# Mutating a nanobody against an IS200-like transposase

The target is the transposase IS200-like protein from Maioricimonas rarisocia.

Target sequence: MSDRRRILDDRLYCHFVTFSCHRRRRLLDLDQPKRILLGQRNDQLDRQNARCVGFVVMPDHVHAVVWFPEAGQLSRFMHGWKRLSSYAIRDWYRRPTTVAGTSPSLPPAWHAEEYG

Starting nanobody, numbered sequentially along the chain: QVQLQESGGGLVQAGGSLRLSCAASGGTSNIFGMGWFRQAPGKEREFVAASFLDDGSTYYADSVRGRFTISRDNAKNTVYLEMNSLKPEDTAVYYCAAYALIYRGGILRGAEVFWGQGTQVTVSS

Folding the sequences together gives this model.
């Protein structure tokens, strides 16, 4: 019953997605990581001719509802969004002027759903 | 909660036209879009068209672009599918869909699709 209310089927074109920061770090407490996340989301929406109709950023995880005009777009969207945002967020934290003062070999930003 | 009622299906000759209607009732405040899907015998349900409430954007499957038009009633909660230049391949049960956001405690927690019971469209050659 409850599983039928979730939009997990690629054929439905509308999907609720969530992903968490690796090891539940609060990477999204600062404004710039949030801006990076949103910017990469918007780039992927444009590339996929897609819509984000709901969006919540919490300090350690993200919720979104996304809609696609064709079946099978979700995996490409999520791959691009998570990989590019992870790279850019880690790059920002590595900069010497960043408040966090992080090391160059930071782990990925997001928990790996396919390997975890 | 949300209930959808389709109407307007029937039998039509190839090249003809039909207009489907779908009225939404019940708790409709979280609906952000409405659309149409279809399912032919032995095939999976496929997307036909969608209209979004915020800006009126419309989307169509490639197989119907230029022949079908989705529109909304100014009174809200009713969506139409105007089907022109119908082909036998358009024969299917057409389902209305409504997309809604799910909030719990004011926080976005999911999305839900409500389905109508469907209306048969049959295009004879």
């Amino acid at each position: 019953m409850s599983d039928r209310r979730r939009i997990l089927d690629d054929r439905l074109y509308c999907h609720f997605v969530t992903f968490s920061c690796h090891r539940r770090r609060r990477l999204l407490d600062l404004d710039q990581p949030k801006r990076i996340l949103l910017g990469q989301r918007n780039d992927q929406l444009d590339r996929q001719n897609a819509r984000c109709v709901g969006f919540v950023v919490m300090p350690d995880h993200v919720h979104a509802v996304v809609w696609f005009p064709e079946a099978g777009q979700l995996s490409r969207f999520m791959h691009g969004w998570k990989r590019l945002s992870s790279y850019a967020i880690r790059d920002w934290y590595r900069r010497p002027t960043t408040v966090a003062g992080t090391s160059p070999s930071l782990p990925p930003a997001w928990h790996a759903e396919e390997y975890g | 909660q949300v209930q959808l009622q389709e109407s307007g299906g029937g039998l039509v000759q190839a090249g003809g036209s039909l207009r489907l209607s779908c009225a939404a009732s019940g708790g409709t405040s979280n609906i952000f879009g409405m659309g149409w899907f279809r399912q032919a015998p032995g095939k999976e349900r496929e997307f036909v068209a969608a209209s979004f409430l915020d800006d009126g954007s419309t989307y169509y499957a490639d197989s119907v672009r230029g022949r079908f038009t989705i529109s909304r009633d100014n009174a809200k909660n009713t969506v139409y599918l105007e089907m022109n230049s119908l082909k036998p391949e358009d024969t299917a049960v057409y389902y209305c869909a409504a997309y809604a956001l799910i909030y719990r405690g004011g926080i976005l927690r999911g999305a839900e699709v409500f389905w109508g019971q469907g209306t048969q469209v049959t295009v004879s050659s």

Every structure here is predicted, and each verdict on binding is computed from those models rather than measured.

## 1. Leucine in place of Gly110

The starting nanobody is our first template, the design a mutant has to beat. It has no reliable pose, so Gly110 in its CDR3 loop has no known partners. With leucine there, predicted binding is essentially unchanged. The larger side chain finds no consistent contact, and glycine stays.

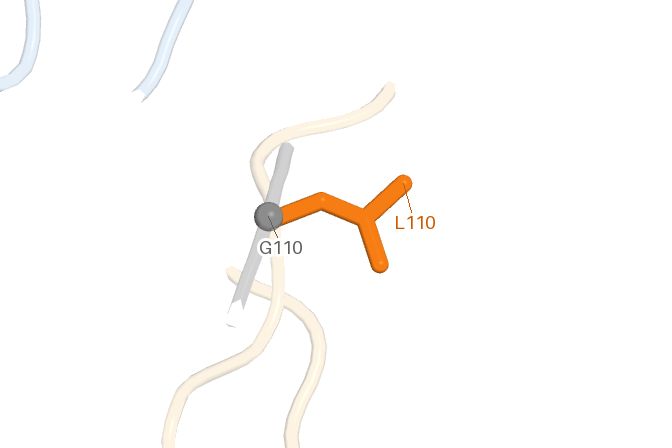
Leucine in place of Gly110, with the old side chain gray and the new one orange; target residues, blue in these close-ups, are too distant to appear here. Dashes in these pictures mark polar contacts in a single prediction; the discussion ignores those that don't recur across predictions.

## 2. Leucine in place of Arg109

Next door in CDR3, Arg109, whose contacts are also unknown, trades its positive charge for a hydrophobic side chain. Predicted binding stays about level. The pose remains uncertain, and the template keeps arginine.

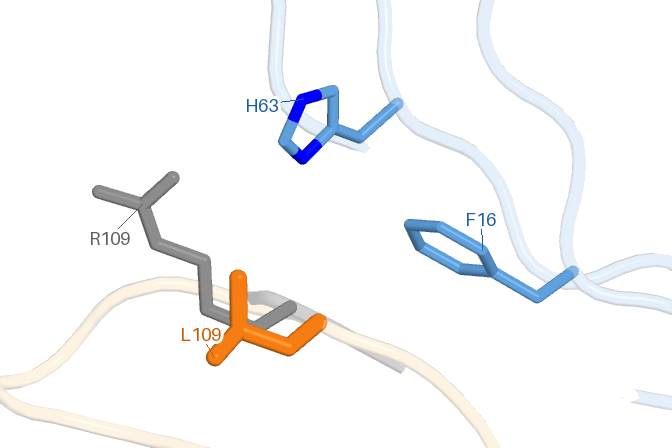
Leucine in place of Arg109, with the target's Phe16 and His63.

## 3. Glutamine in place of Tyr59

This mutation replaces an aromatic ring in CDR2, still without assignable partners, with a flexible amide. Predicted binding is reduced, so tyrosine stays. The ring may offer useful packing surface, but neither design docks reliably enough to show it.

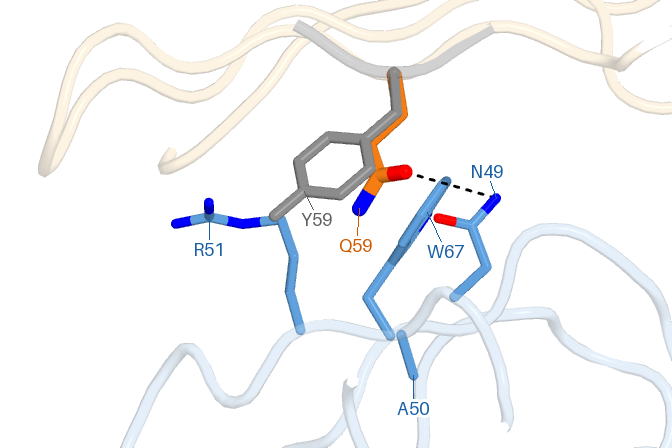
Glutamine in place of Tyr59, with the target's Asn49, Ala50, Arg51 and Trp67.

## 4. Phenylalanine in place of Tyr99

Tyr99 in CDR3, likewise unplaced on the target, loses only its hydroxyl. The mutant's predicted binding is much the same and its pose is still unresolved, so the mutation is dropped.

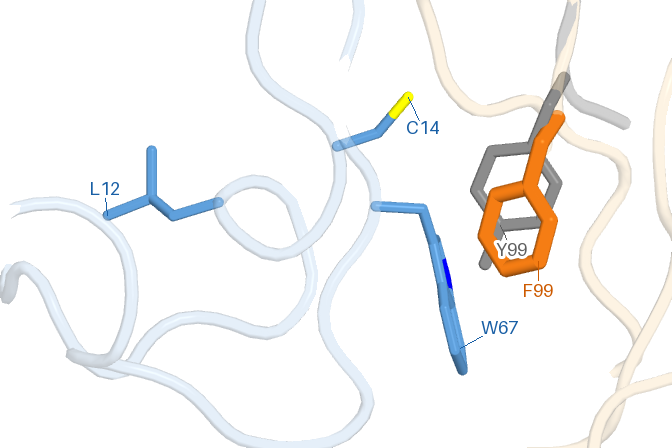
Phenylalanine in place of Tyr99, with the target's Leu12, Cys14 and Trp67.

## 5. Valine in place of Arg109

Arg109, with no defined contacts, now gives way to a short, branched side chain. Predicted binding is improved, and this mutant becomes the template.

A credible pose emerges, with Val109 just grazing the target's Phe16 and His63. Removing the charge seems insufficient, since leucine did that too. Valine branches close to the backbone and may favor a suitable loop shape.

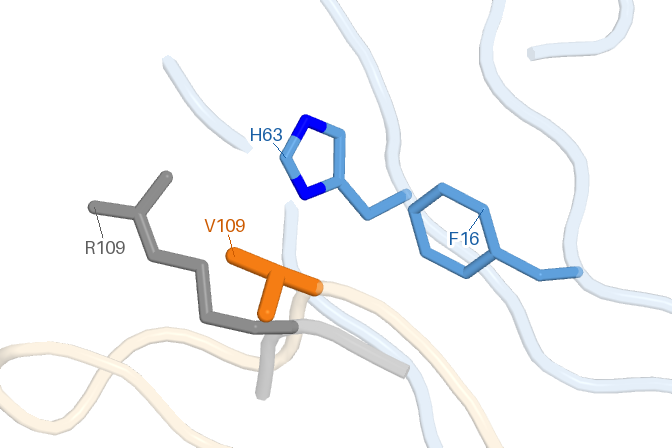
Valine in place of Arg109, with the target's Phe16 and His63.

## 6. Asparagine in place of Asp54

The binder's Asp54, in CDR2, forms a salt bridge with the target's Arg51. Swapping it for asparagine leaves predicted binding about where it was, and the template stands.

Asn54 hydrogen-bonds to the same arginine. A neutral partner apparently suffices, perhaps because the binder's Asp55 also supplies a negative charge.

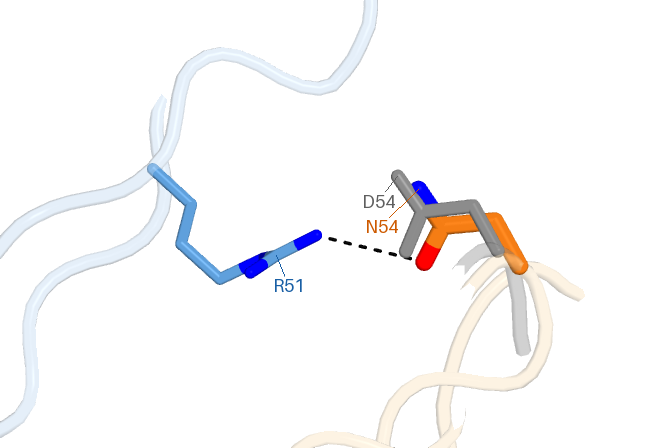
Asparagine in place of Asp54, with the target's Arg51.

## 7. Aspartate in place of Ser29, serine in place of Asp54

Ser29 in CDR1 has no steady partner, while Asp54 pairs with the target's Arg51. Together, the two mutations improve predicted binding, and both enter the template.

Asp29 makes no lasting contact either, and Ser54 hydrogen-bonds to Arg51, again suggesting that this position needs no charge. The contacts do not explain the gain, and neither mutation can be credited alone.

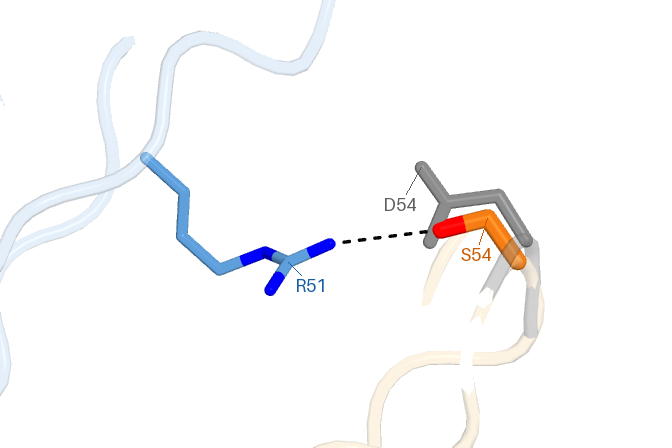
Serine in place of Asp54, with the target's Arg51.

## 8. Asparagine in place of Asp55, methionine in place of Leu108

Asp55 in CDR2 makes a salt bridge to the target's Arg51. Leu108 in CDR3 rests against the target's Gly54, Phe55, Ala64 and Val65, and has a backbone hydrogen bond to its His63. Predicted binding is sharply reduced, and both mutations are discarded.

The mutant no longer docks convincingly. Losing the charge could be responsible, as could trading leucine's branched shape for a more flexible chain; this pair cannot separate the two.

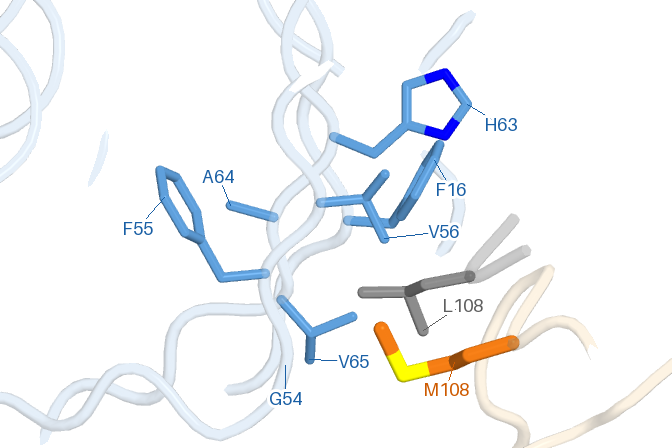
Methionine in place of Leu108, with the target's Phe16, His63, Ala64 and Val65 among the residues drawn.

## 9. Isoleucine in place of Val109

Val109 lightly touches the target's Phe16 and His63, and isoleucine lengthens it by one carbon. Predicted binding is effectively unchanged, so valine stays.

Ile109 brushes only Phe16. Both residues branch near the backbone, which fits the idea that shape matters more here than contact area.

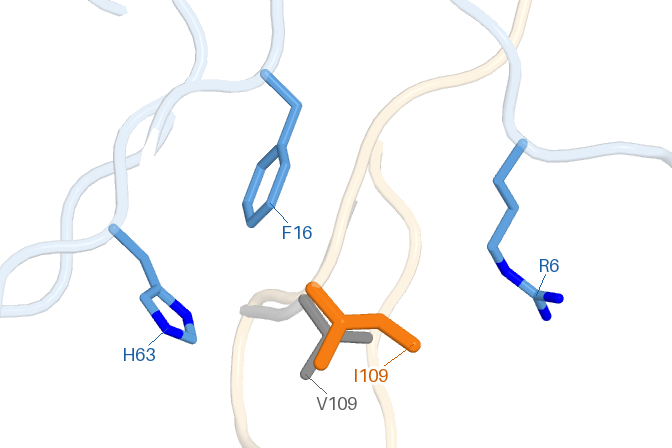
Isoleucine in place of Val109, with the target's Arg6, Phe16 and His63.

## 10. Phenylalanine in place of Leu108

This time Leu108, lying against the target's Gly54, Phe55, Ala64 and Val65 and backbone-bonded to its His63, is mutated alone. The result is reduced predicted binding, and leucine is retained.

Phe108 packs against the target's Phe16 and Val65, but the hydrogen bond disappears and the pose shifts. The binder's Phe37 loses the target's Leu12, and its Ala111 loses Val65. The ring is probably too bulky for leucine's niche.

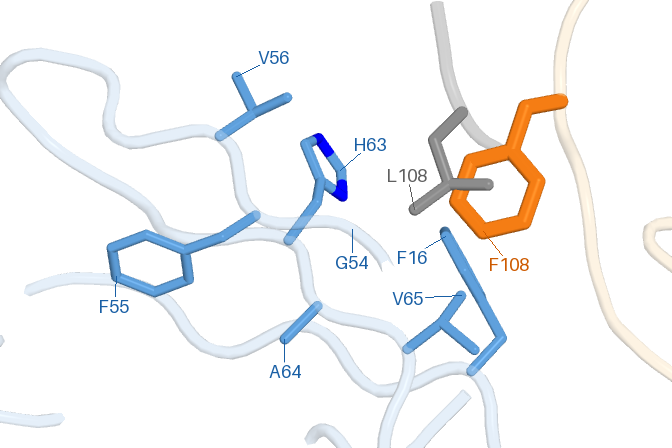
Phenylalanine in place of Leu108, with the target's Phe16, His63 and Val65 among the residues drawn.

## 11. Serine in place of Gly110

In the current template, Gly110 skims the target's Phe16 and Val65. Serine brings improved predicted binding and is carried forward.

Ser110 itself only grazes Phe16, but the binder resettles. Its Leu108, Ala111 and Trp115 gain packing against the target's Phe16, His15 and Tyr13, respectively. Meanwhile its Phe37, Phe52 and Leu108 part from the target's Leu12, Val53 and Gly54. A small side chain may restrain the loop usefully; the much larger leucine brought no gain, though on an earlier template.

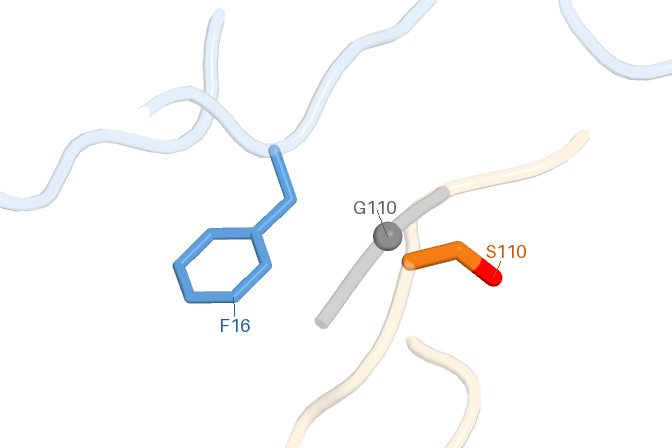
Serine in place of Gly110, with the target's Phe16.

## 12. Glutamate in place of Tyr99, tyrosine in place of Leu108

Within CDR3, Tyr99 lies against the target's Cys14 and Trp67 and hydrogen-bonds to the latter, while Leu108 now packs against its Phe16. Predicted binding falls steeply, and the template is kept.

No dependable pose remains. Glutamate would put a charge on a largely nonpolar patch, and tyrosine repeats the bulk of phenylalanine at 108. Either or both could be at fault.

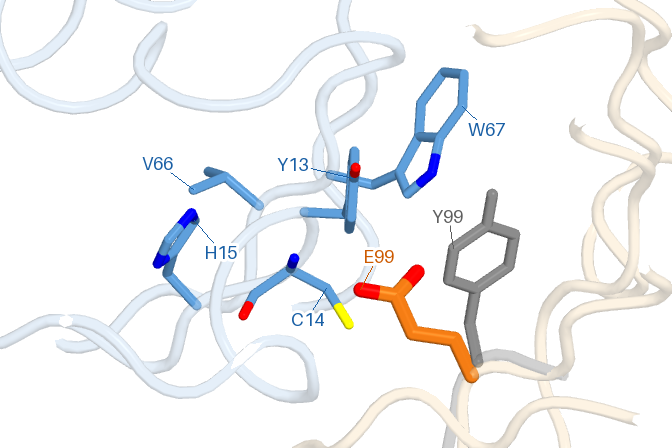
Glutamate in place of Tyr99, with the target's Cys14 and Trp67 among the residues drawn.

## 13. Tryptophan in place of Leu53

Leu53 in CDR2 has no consistent contact with the target. With tryptophan, predicted binding is greatly reduced, so leucine remains.

Trp53 finds no steady partner either, yet the binder's Phe32 loses the target's Cys14, and its Ala111 loses His15. The effect looks indirect: the large ring may disturb neighboring loops.

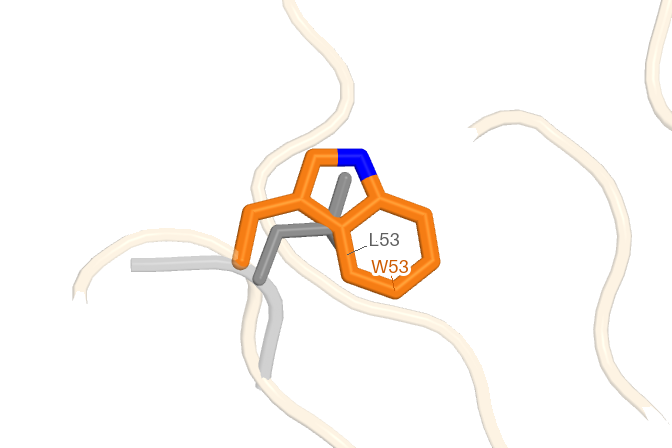
Tryptophan in place of Leu53, with no target residue near enough to draw.

## 14. Serine in place of Ala111

Ala111 in CDR3 nestles against the target's Cys14 and His15. Adding a hydroxyl causes a large reduction in predicted binding, and the mutant is set aside.

Ser111 packs against the target's Val65 instead. The original spot probably suits a small nonpolar group, since burying a hydroxyl without a hydrogen-bond partner is costly.

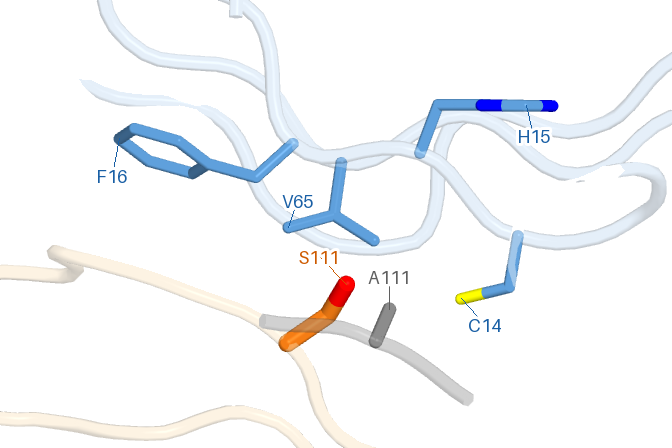
Serine in place of Ala111, with the target's Cys14, His15, Phe16 and Val65.

## 15. Glycine in place of Asp55

Asp55, the salt-bridge partner of the target's Arg51, loses its whole side chain. Predicted binding is heavily reduced, and aspartate stays.

The pose becomes unreliable, as it did in the double mutant carrying asparagine here. Both results suggest the charge matters, although glycine may also loosen CDR2.

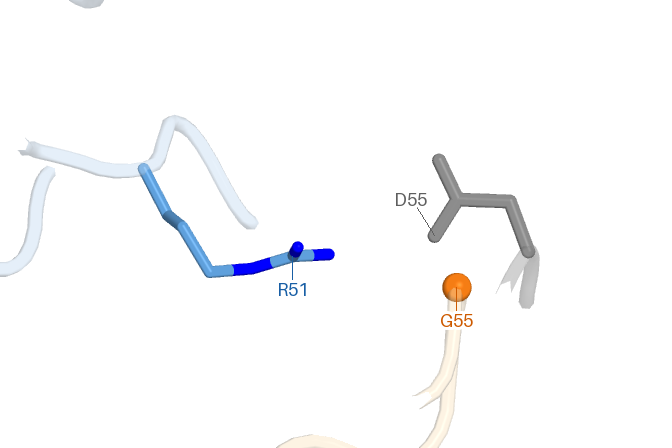
Glycine in place of Asp55, with the target's Arg51.

## What the predictions favor

The best design is mutant 11, carrying Asp29, Ser54, Val109 and Ser110. Its predicted binding is far better than the starting nanobody's, and its modelled interface is moderately confident.

Final sequence: QVQLQESGGGLVQAGGSLRLSCAASGGTDNIFGMGWFRQAPGKEREFVAASFLSDGSTYYADSVRGRFTISRDNAKNTVYLEMNSLKPEDTAVYYCAAYALIYRGGILVSAEVFWGQGTQVTVSS

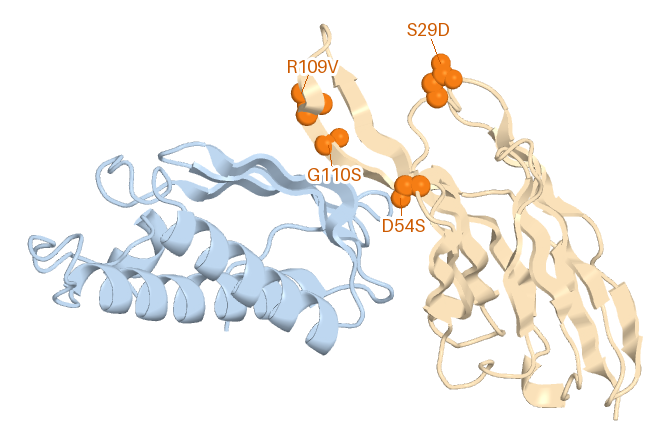
The final complex, with the target pale blue, the binder pale orange and the mutated side chains as orange spheres.

The predictions favor aromatic and nonpolar cover for the target's strands and adjoining loops. Its Trp67 is met by the binder's Phe47, Ala50, Phe52, Tyr59 and Tyr99, its Cys14 by Phe32, Tyr99 and Ala111, and its Tyr13 by the framework's Phe37 and Trp115. The binder's Leu101 and Leu108 cover the target's Val65 and Phe16. Many of these positions were never mutated, so their support is structural only.

The target's Arg51 appears to want a negative charge at binder position 55, backed by hydrogen bonds from Ser54 and Ser57. In CDR3, the models prefer leucine at 108, valine or isoleucine at 109, serine at 110 and alanine at 111.

They argue against removing Asp55, giving up the rings at 59 or 99, placing bulky aromatics at 53 or 108, and making 111 polar. Even positions that hardly touch the target deserve care, because mutations at 53, 109 and 110 all move predicted binding.